The target is a DUF2642 domain-containing protein from Bacillota.

Target sequence: MSYHLYQMPLIQNIQPIQYTTLVDPYVLETLRMIIGRSVVIETVRGNLQGIIADVKPDHVVVRSYDSDTIFYVRIQQIVHVMPT

Starting minibinder: GPYFFLIESEEELENADGEYTLELEDEEAELYVFDEVDEDTGVRYYLVVIKVEAPIERAEEFAELAAEEFGEDSDYAIKNKGDYIIINLYVEVQ

The two are predicted to dock like this:
């Protein structure tokens, strides 16, 4: 099974097929506006569902709905954040 | 995806491919390595799991120290077990 990744409109990265997040300088500001929201985060390693608990310069903190596990996802690994 | 490889309790650590000790500033932690392959993509990675008896407030500090050692850009998941913390660090094999 293969996965296709979207390339966001950001600063160019010239490499053969890669699963990288293109980080917009304003991505942090946009993400902070949805703190507390239920989301699906699509990353280069797979999807994660939960509630955005915090947004820091280098990662997004996501709390799982049904456990006390907290996920720390590097922003450069994020492809999409989809509010639900 | 790799987030389903999540160790949430010490009972699950019996199946580790490697077991070590690690010093994290002023704490001695147990470190376990799981050598995994994503069956869908064939990509190999290590799940580095750290068990440490410490307050949850120190978990991010420990996770970042471990990331500096094993893979600076690794995602991680932190599970609070009360008496100890379990940190899952998703280390990509180059």

All structures and outcomes are computed rather than measured, with each effect on binding reflecting how a structure prediction model rates the variant's interface.

## Round 1

The binder receives p.Tyr3Arg and p.Ala77Leu. Its loop residue Tyr3 rests against target Leu48 and Phe71, and Ala77, in strand 4, also touches that phenylalanine. The pair is predicted to be deleterious, so the starting design remains the incumbent. No reliable binding arrangement emerges. A charge beside this hydrophobic patch, or extra bulk at position 77, may be responsible.

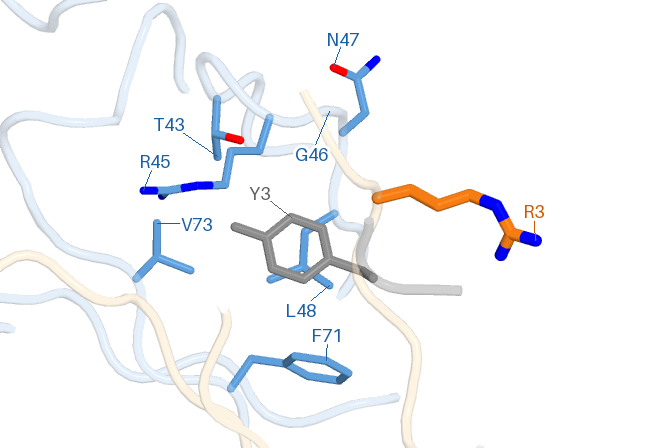
The p.Tyr3Arg change overlaid on the earlier pose near target Leu48 and Phe71, with the old side chain gray, the new one orange and target residues blue. Only one of the repeated predictions is pictured each time, with dashes for its possible hydrogen bonds; only those that persist from model to model count as bonds in the text.

## Round 2

Next come p.Pro2Ala and p.Glu64Val. The binder's loop residue Pro2 touches target Arg45, while Glu64, in helix 2, forms a salt bridge with target Arg74 close to the like-charged Asp58. Predicted affinity decreases, and the model cannot place the variant with confidence. Losing the salt bridge may cost more than relieving the repulsion gains.

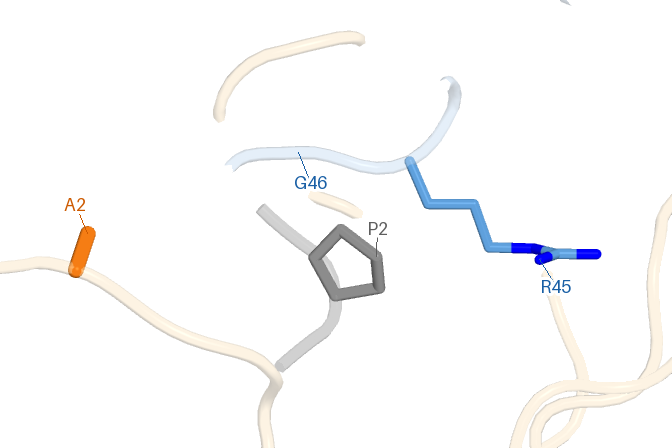
The p.Pro2Ala change overlaid on the earlier pose, beside target Arg45 and Gly46.

## Round 3

This round combines p.Glu60Asp and p.Ser74Thr. In binder helix 2, Glu60 pairs with target Lys56 and both packs against and hydrogen-bonds to target Tyr72. The binder's loop residue Ser74 bonds through its backbone to target Arg74. The predicted effect is negative, and the pose is uncertain. Both changes are conservative, but aspartate may fall short of its partners, and branched threonine may strain the loop.

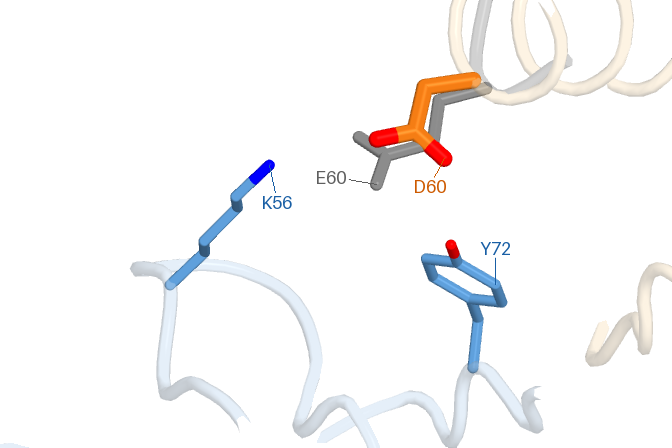
The p.Glu60Asp change overlaid on the earlier pose, with target Lys56 and Tyr72.

## Round 4

Two binder loops are altered by p.Gly1Ser and p.Asp75Asn. Gly1 grazes target Arg45, whereas Asp75 forms a salt bridge with it, touches target Val73 and hydrogen-bonds to the backbone of target Arg74. Predicted affinity increases greatly, and this variant becomes the incumbent.

Ser1 bonds to the backbone of target Arg45. Asn75 gives up the salt bridge, keeps the backbone bond and adds a hydrogen bond to target Gln77. The pose shifts: binder Tyr3 leaves target Leu48 and Phe71 for Arg45, and binder Phe4 gains target Gly46 and Asn47. The new hydrogen bonds may favor a better overall fit, though neither change can be credited alone.

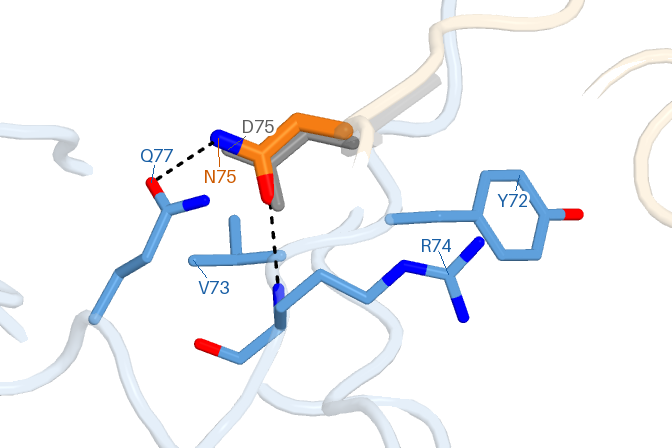
The p.Asp75Asn change near target Arg74 and Gln77, with the earlier binder overlaid on the variant's pose.

## Round 5

The changes are p.Tyr20Leu and p.Asn75Ser. Tyr20, in binder strand 1, touches target Met8 and bonds to the backbone of target Leu10, while Asn75 bonds to target Arg74 and Gln77. The variant is inferior by the score. Ser75 keeps both bonds, and Leu20 meets target Met8 and Ile11 but has no hydroxyl to offer. That loss, or the reduced contact made by binder Ser1 and Phe4, may explain the decline.

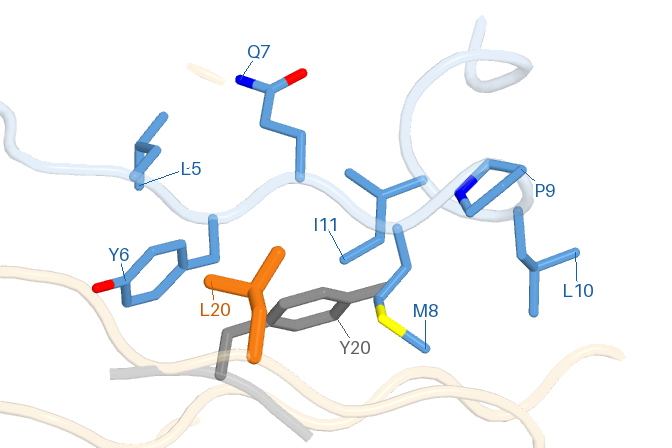
The p.Tyr20Leu change among target Met8, Leu10 and Ile11.

## Round 6

Here p.Val33Met accompanies p.Glu69Trp. Val33, in binder strand 2, contacts target Leu10 and Ile11, and Glu69, in helix 2, lies against target Met1, Tyr3 and Leu5. The predicted effect is strongly negative. Of these target partners, Met33 retains only Ile11 and Trp69 only Leu5. Larger side chains may fit poorly against the target's N-terminal segment.

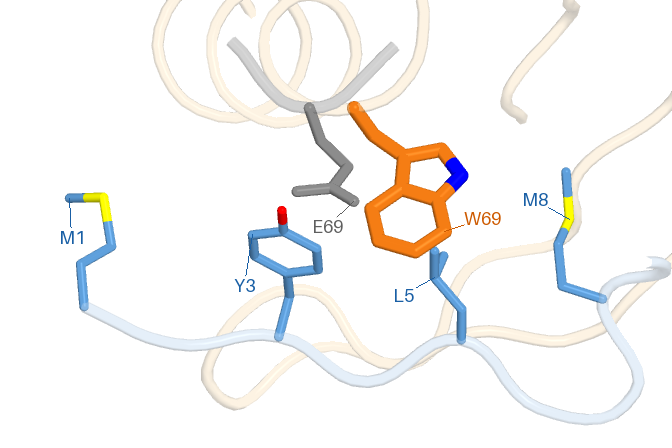
The p.Glu69Trp change beside target Met1, Tyr3 and Leu5.

## Round 7

One binder loop takes both p.Asp73Gln and p.Asn75Phe. Asp73 touches target Tyr19, bonds to its backbone and uses its own backbone to bond to target Gln77. Asn75 bonds to target Arg74 and Gln77. The combination is predicted to be highly deleterious, and no dependable pose results. Phenylalanine cannot replace asparagine's side-chain hydrogen bonds, and both larger residues may crowd this polar junction.

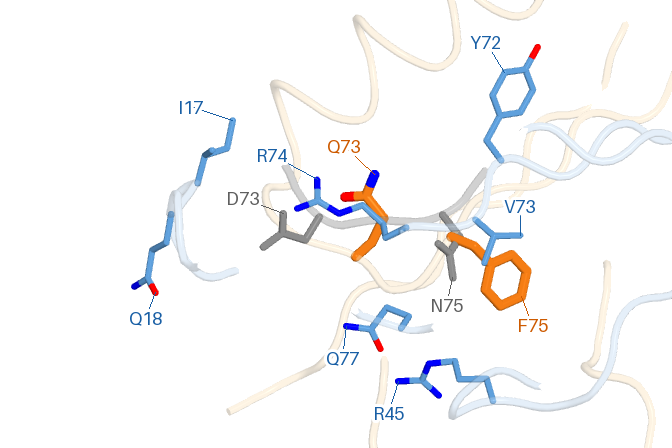
The p.Asn75Phe and p.Asp73Gln changes near target Arg45, Arg74 and Gln77.

## Round 8

The binder now carries p.Phe4Met and p.Glu64Gln. Its loop residue Phe4 nestles among target Thr43, Gly46, Asn47, Leu48 and Phe71, while Glu64 pairs with target Arg74. Predicted affinity decreases sharply. Met4 reaches only target Gly46 and Leu48, and Gln64 has no lasting partner. A flexible chain probably covers this patch less well than a ring, and a neutral amide cannot maintain the salt bridge.

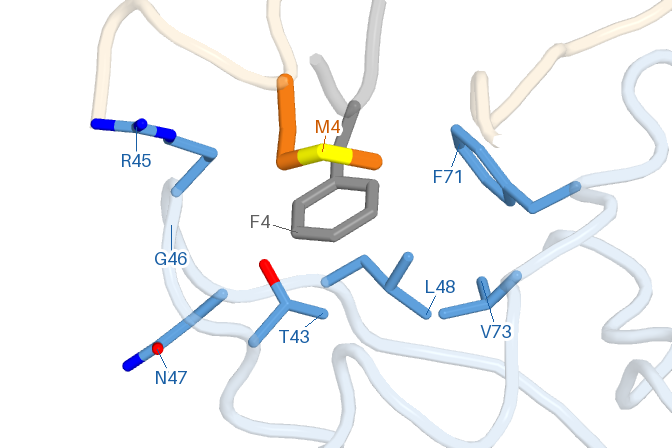
The p.Phe4Met change amid target Thr43, Gly46, Leu48 and Phe71.

## Round 9

This variant pairs p.Asp73Glu with p.Ile78Phe. Binder Asp73 engages target Tyr19 and Gln77. Ile78, in strand 4, bonds backbone to backbone with target Ile70 and leans on target Tyr72. The variant is far inferior by the score, and its placement is unresolved. A bulky ring could disturb the strand pairing, or the longer acid could displace the loop.

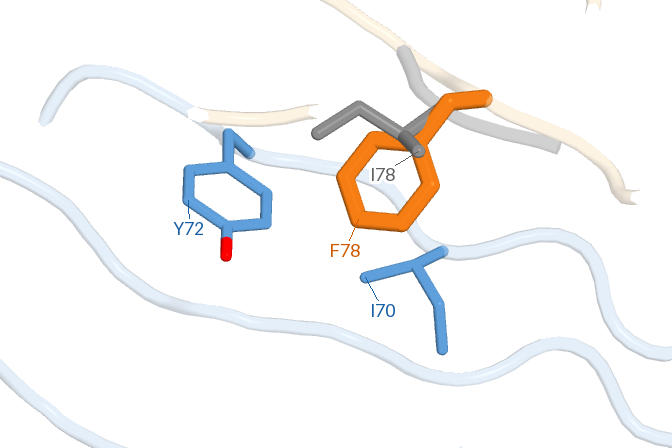
The p.Ile78Phe change next to target Ile70 and Tyr72.

## Round 10

The changes p.Phe5Ile and p.Gln94Arg fall in loops at opposite ends of the binder. Phe5 only brushes target Phe71, and Gln94 shares a backbone hydrogen bond with target Gln15. The predicted effect is negative. Ile5 makes no persistent contact, Arg94 lies against target Ile17 instead, and binder Phe4 loses target Gly46. Small rearrangements at either end may be the cause.

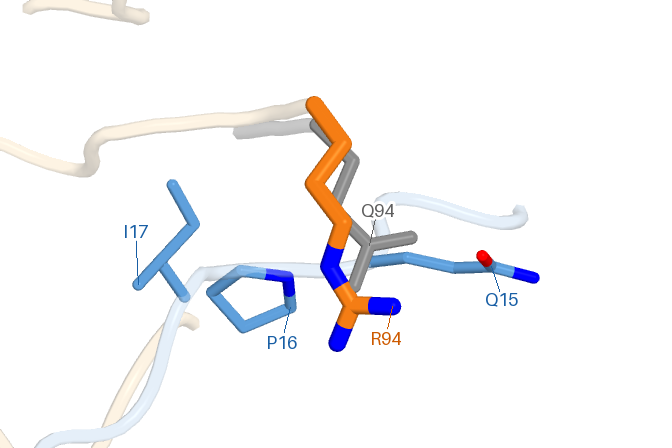
The p.Gln94Arg change alongside target Gln15, Pro16 and Ile17.

## Round 11

Now p.Glu23Asp is tried with p.Glu69Trp. Glu23, in binder strand 1, touches target Ser2, and Glu69 contacts target Met1, Tyr3 and Leu5. The pair is predicted to be strongly deleterious. Asp23 touches and hydrogen-bonds to target His4, but Trp69 again keeps only target Leu5. The repeated drop casts suspicion on tryptophan, although it is not tested alone.

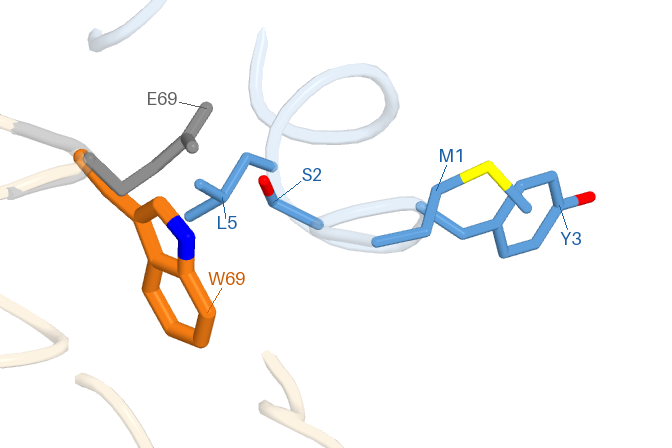
The p.Glu69Trp change with target Met1, Ser2, Tyr3 and Leu5.

## Round 12

The next pair is p.Phe5Tyr and p.Glu69Ala. Binder Phe5 skims target Phe71, while Glu69 lies along target Met1, Tyr3 and Leu5. Predicted affinity decreases steeply. Tyr5 finds no stable partner, and Ala69 retains only target Tyr3. Since smaller and larger replacements both shed contacts, glutamate's length and flexibility may suit position 69.

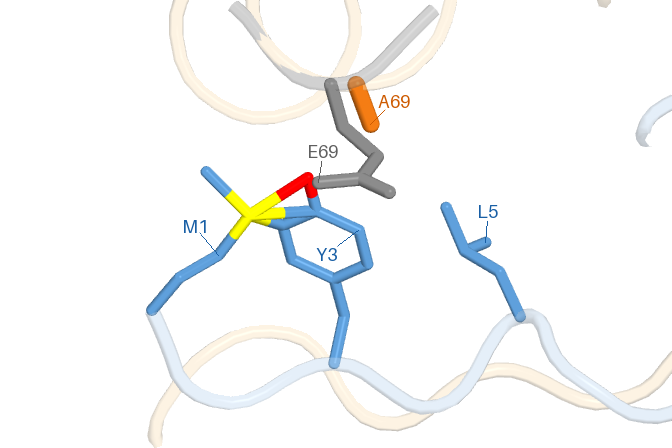
The p.Glu69Ala change facing target Met1, Tyr3 and Leu5.

## Round 13

This round introduces p.Pro2Asn and p.Tyr90Trp. Binder Pro2 touches target Arg45, whereas Tyr90, in strand 5, has no consistent contact with the target. The pair is predicted to be beneficial, and both changes enter the incumbent.

Trp90 reaches target Phe71, while Asn2 makes no lasting contact. The larger ring plausibly adds enough aromatic packing to offset losses elsewhere, including the salt bridge from binder Glu60 to target Lys56. Removing proline could also contribute.

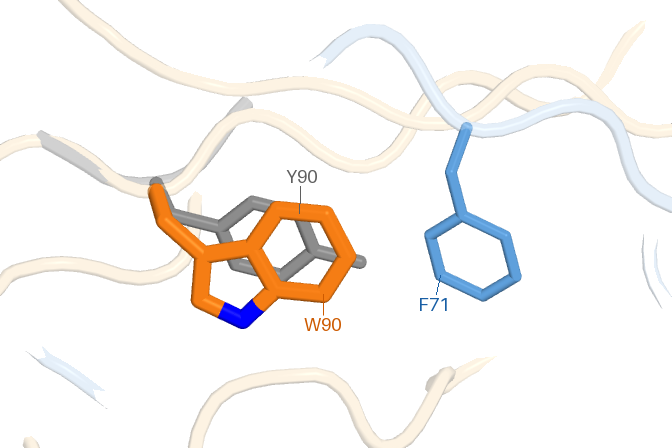
The p.Tyr90Trp change beside target Phe71.

## Round 14

The new incumbent receives p.Phe4Tyr and p.Thr21Ile. Its Phe4 sits among target Thr43, Gly46, Leu48, Phe71 and Val73, and Thr21, in strand 1, grazes target His4. The predicted effect is strongly negative. Tyr4 only brushes target Thr43 and Asn47, and Ile21 scarcely reaches target Tyr6. The largely nonpolar site around position 4 probably cannot accommodate the added hydroxyl.

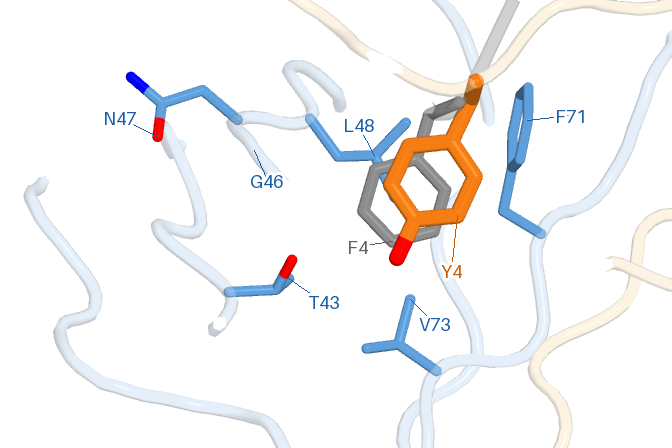
The p.Phe4Tyr change near target Thr43, Asn47, Leu48 and Phe71.

## Round 15

Here p.Tyr46Val joins p.Asn75Gln. Tyr46, in binder strand 3, lies against target Leu10 and Ile14, while Asn75 bonds to target Arg74 and Gln77. The variant is far inferior by the score, with no trustworthy pose. Valine may be too short to reach the hydrophobic pair, and glutamine's extra methylene may misplace its amide.

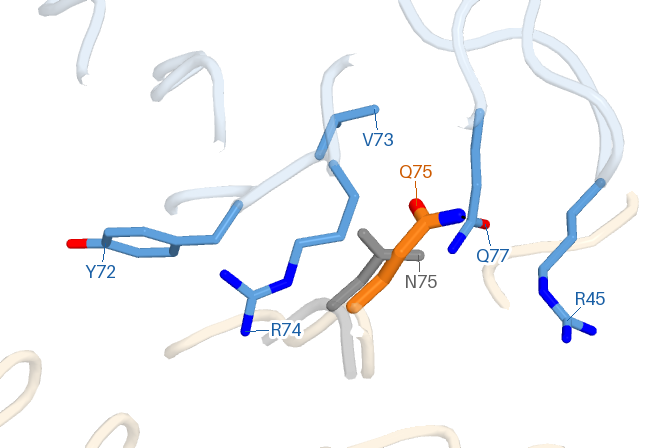
The p.Asn75Gln change with target Val73, Arg74 and Gln77.

## Round 16

The changes are p.Ile78Lys and p.Trp90Leu. Binder Ile78 pairs with the backbone of target Ile70 and touches target Tyr72, while Trp90 meets target Phe71. Predicted affinity decreases greatly, and the model settles on no convincing complex. Lysine brings charge to a packing position and leucine removes an aromatic surface, so either could undermine the interface.

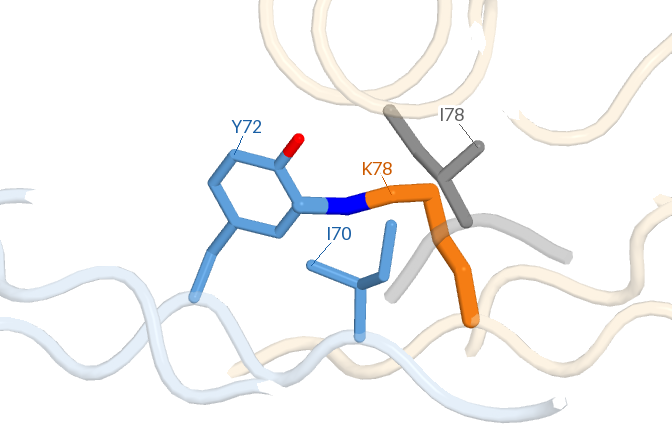
The p.Ile78Lys change beside target Ile70 and Tyr72.

## What the predictions favor

The best design is the incumbent from round 13, which carries p.Gly1Ser, p.Pro2Asn, p.Asp75Asn and p.Tyr90Trp. Its interface is modelled with confidence, and it is far superior to the start by the score.

Final sequence: SNYFFLIESEEELENADGEYTLELEDEEAELYVFDEVDEDTGVRYYLVVIKVEAPIERAEEFAELAAEEFGEDSNYAIKNKGDYIIINLWVEVQ

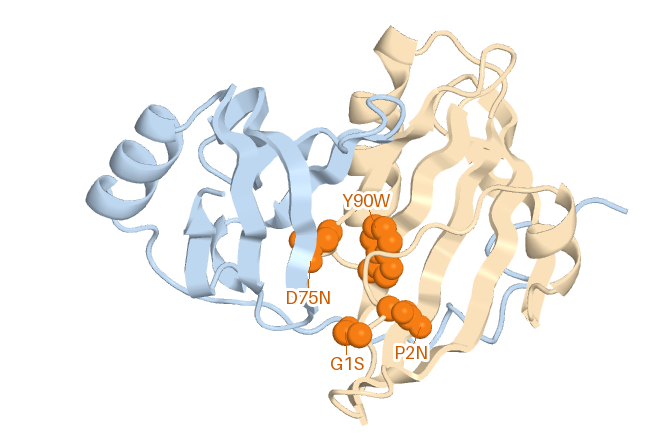
The whole final complex, with the target pale blue, the binder pale orange and side chains that differ from the start as orange spheres.

The predictions favor a binder that pairs a strand with the target's, using the backbones of Tyr76 and Ile78 against target Tyr72 and Ile70. The best design keeps a small alanine at 77 and an aliphatic side chain at 78. Nearby, aromatic residues suit the patch around target Phe71, with phenylalanine at binder position 4 and tryptophan at 90.

Polar contacts appear sensitive to length. The favored binder loop has Asp73 facing target Tyr19 and a compact, neutral Asn75 bonding to target Arg74 and Gln77. Binder glutamates at 60, 64 and 92 engage target Tyr72, Arg74 and Arg45, respectively, though position 92 is untested. Binder Tyr20, Val33, Tyr46, Glu69 and Phe70 support the hydrophobic residues of the target's N-terminal segment.

The predictions argue against methionine or tyrosine at binder position 4, larger residues at 73 and 75, a ring or charge at 78, and replacing the glutamates at 60, 64 or 69. Because every round makes paired changes, each preference for a single position remains an inference.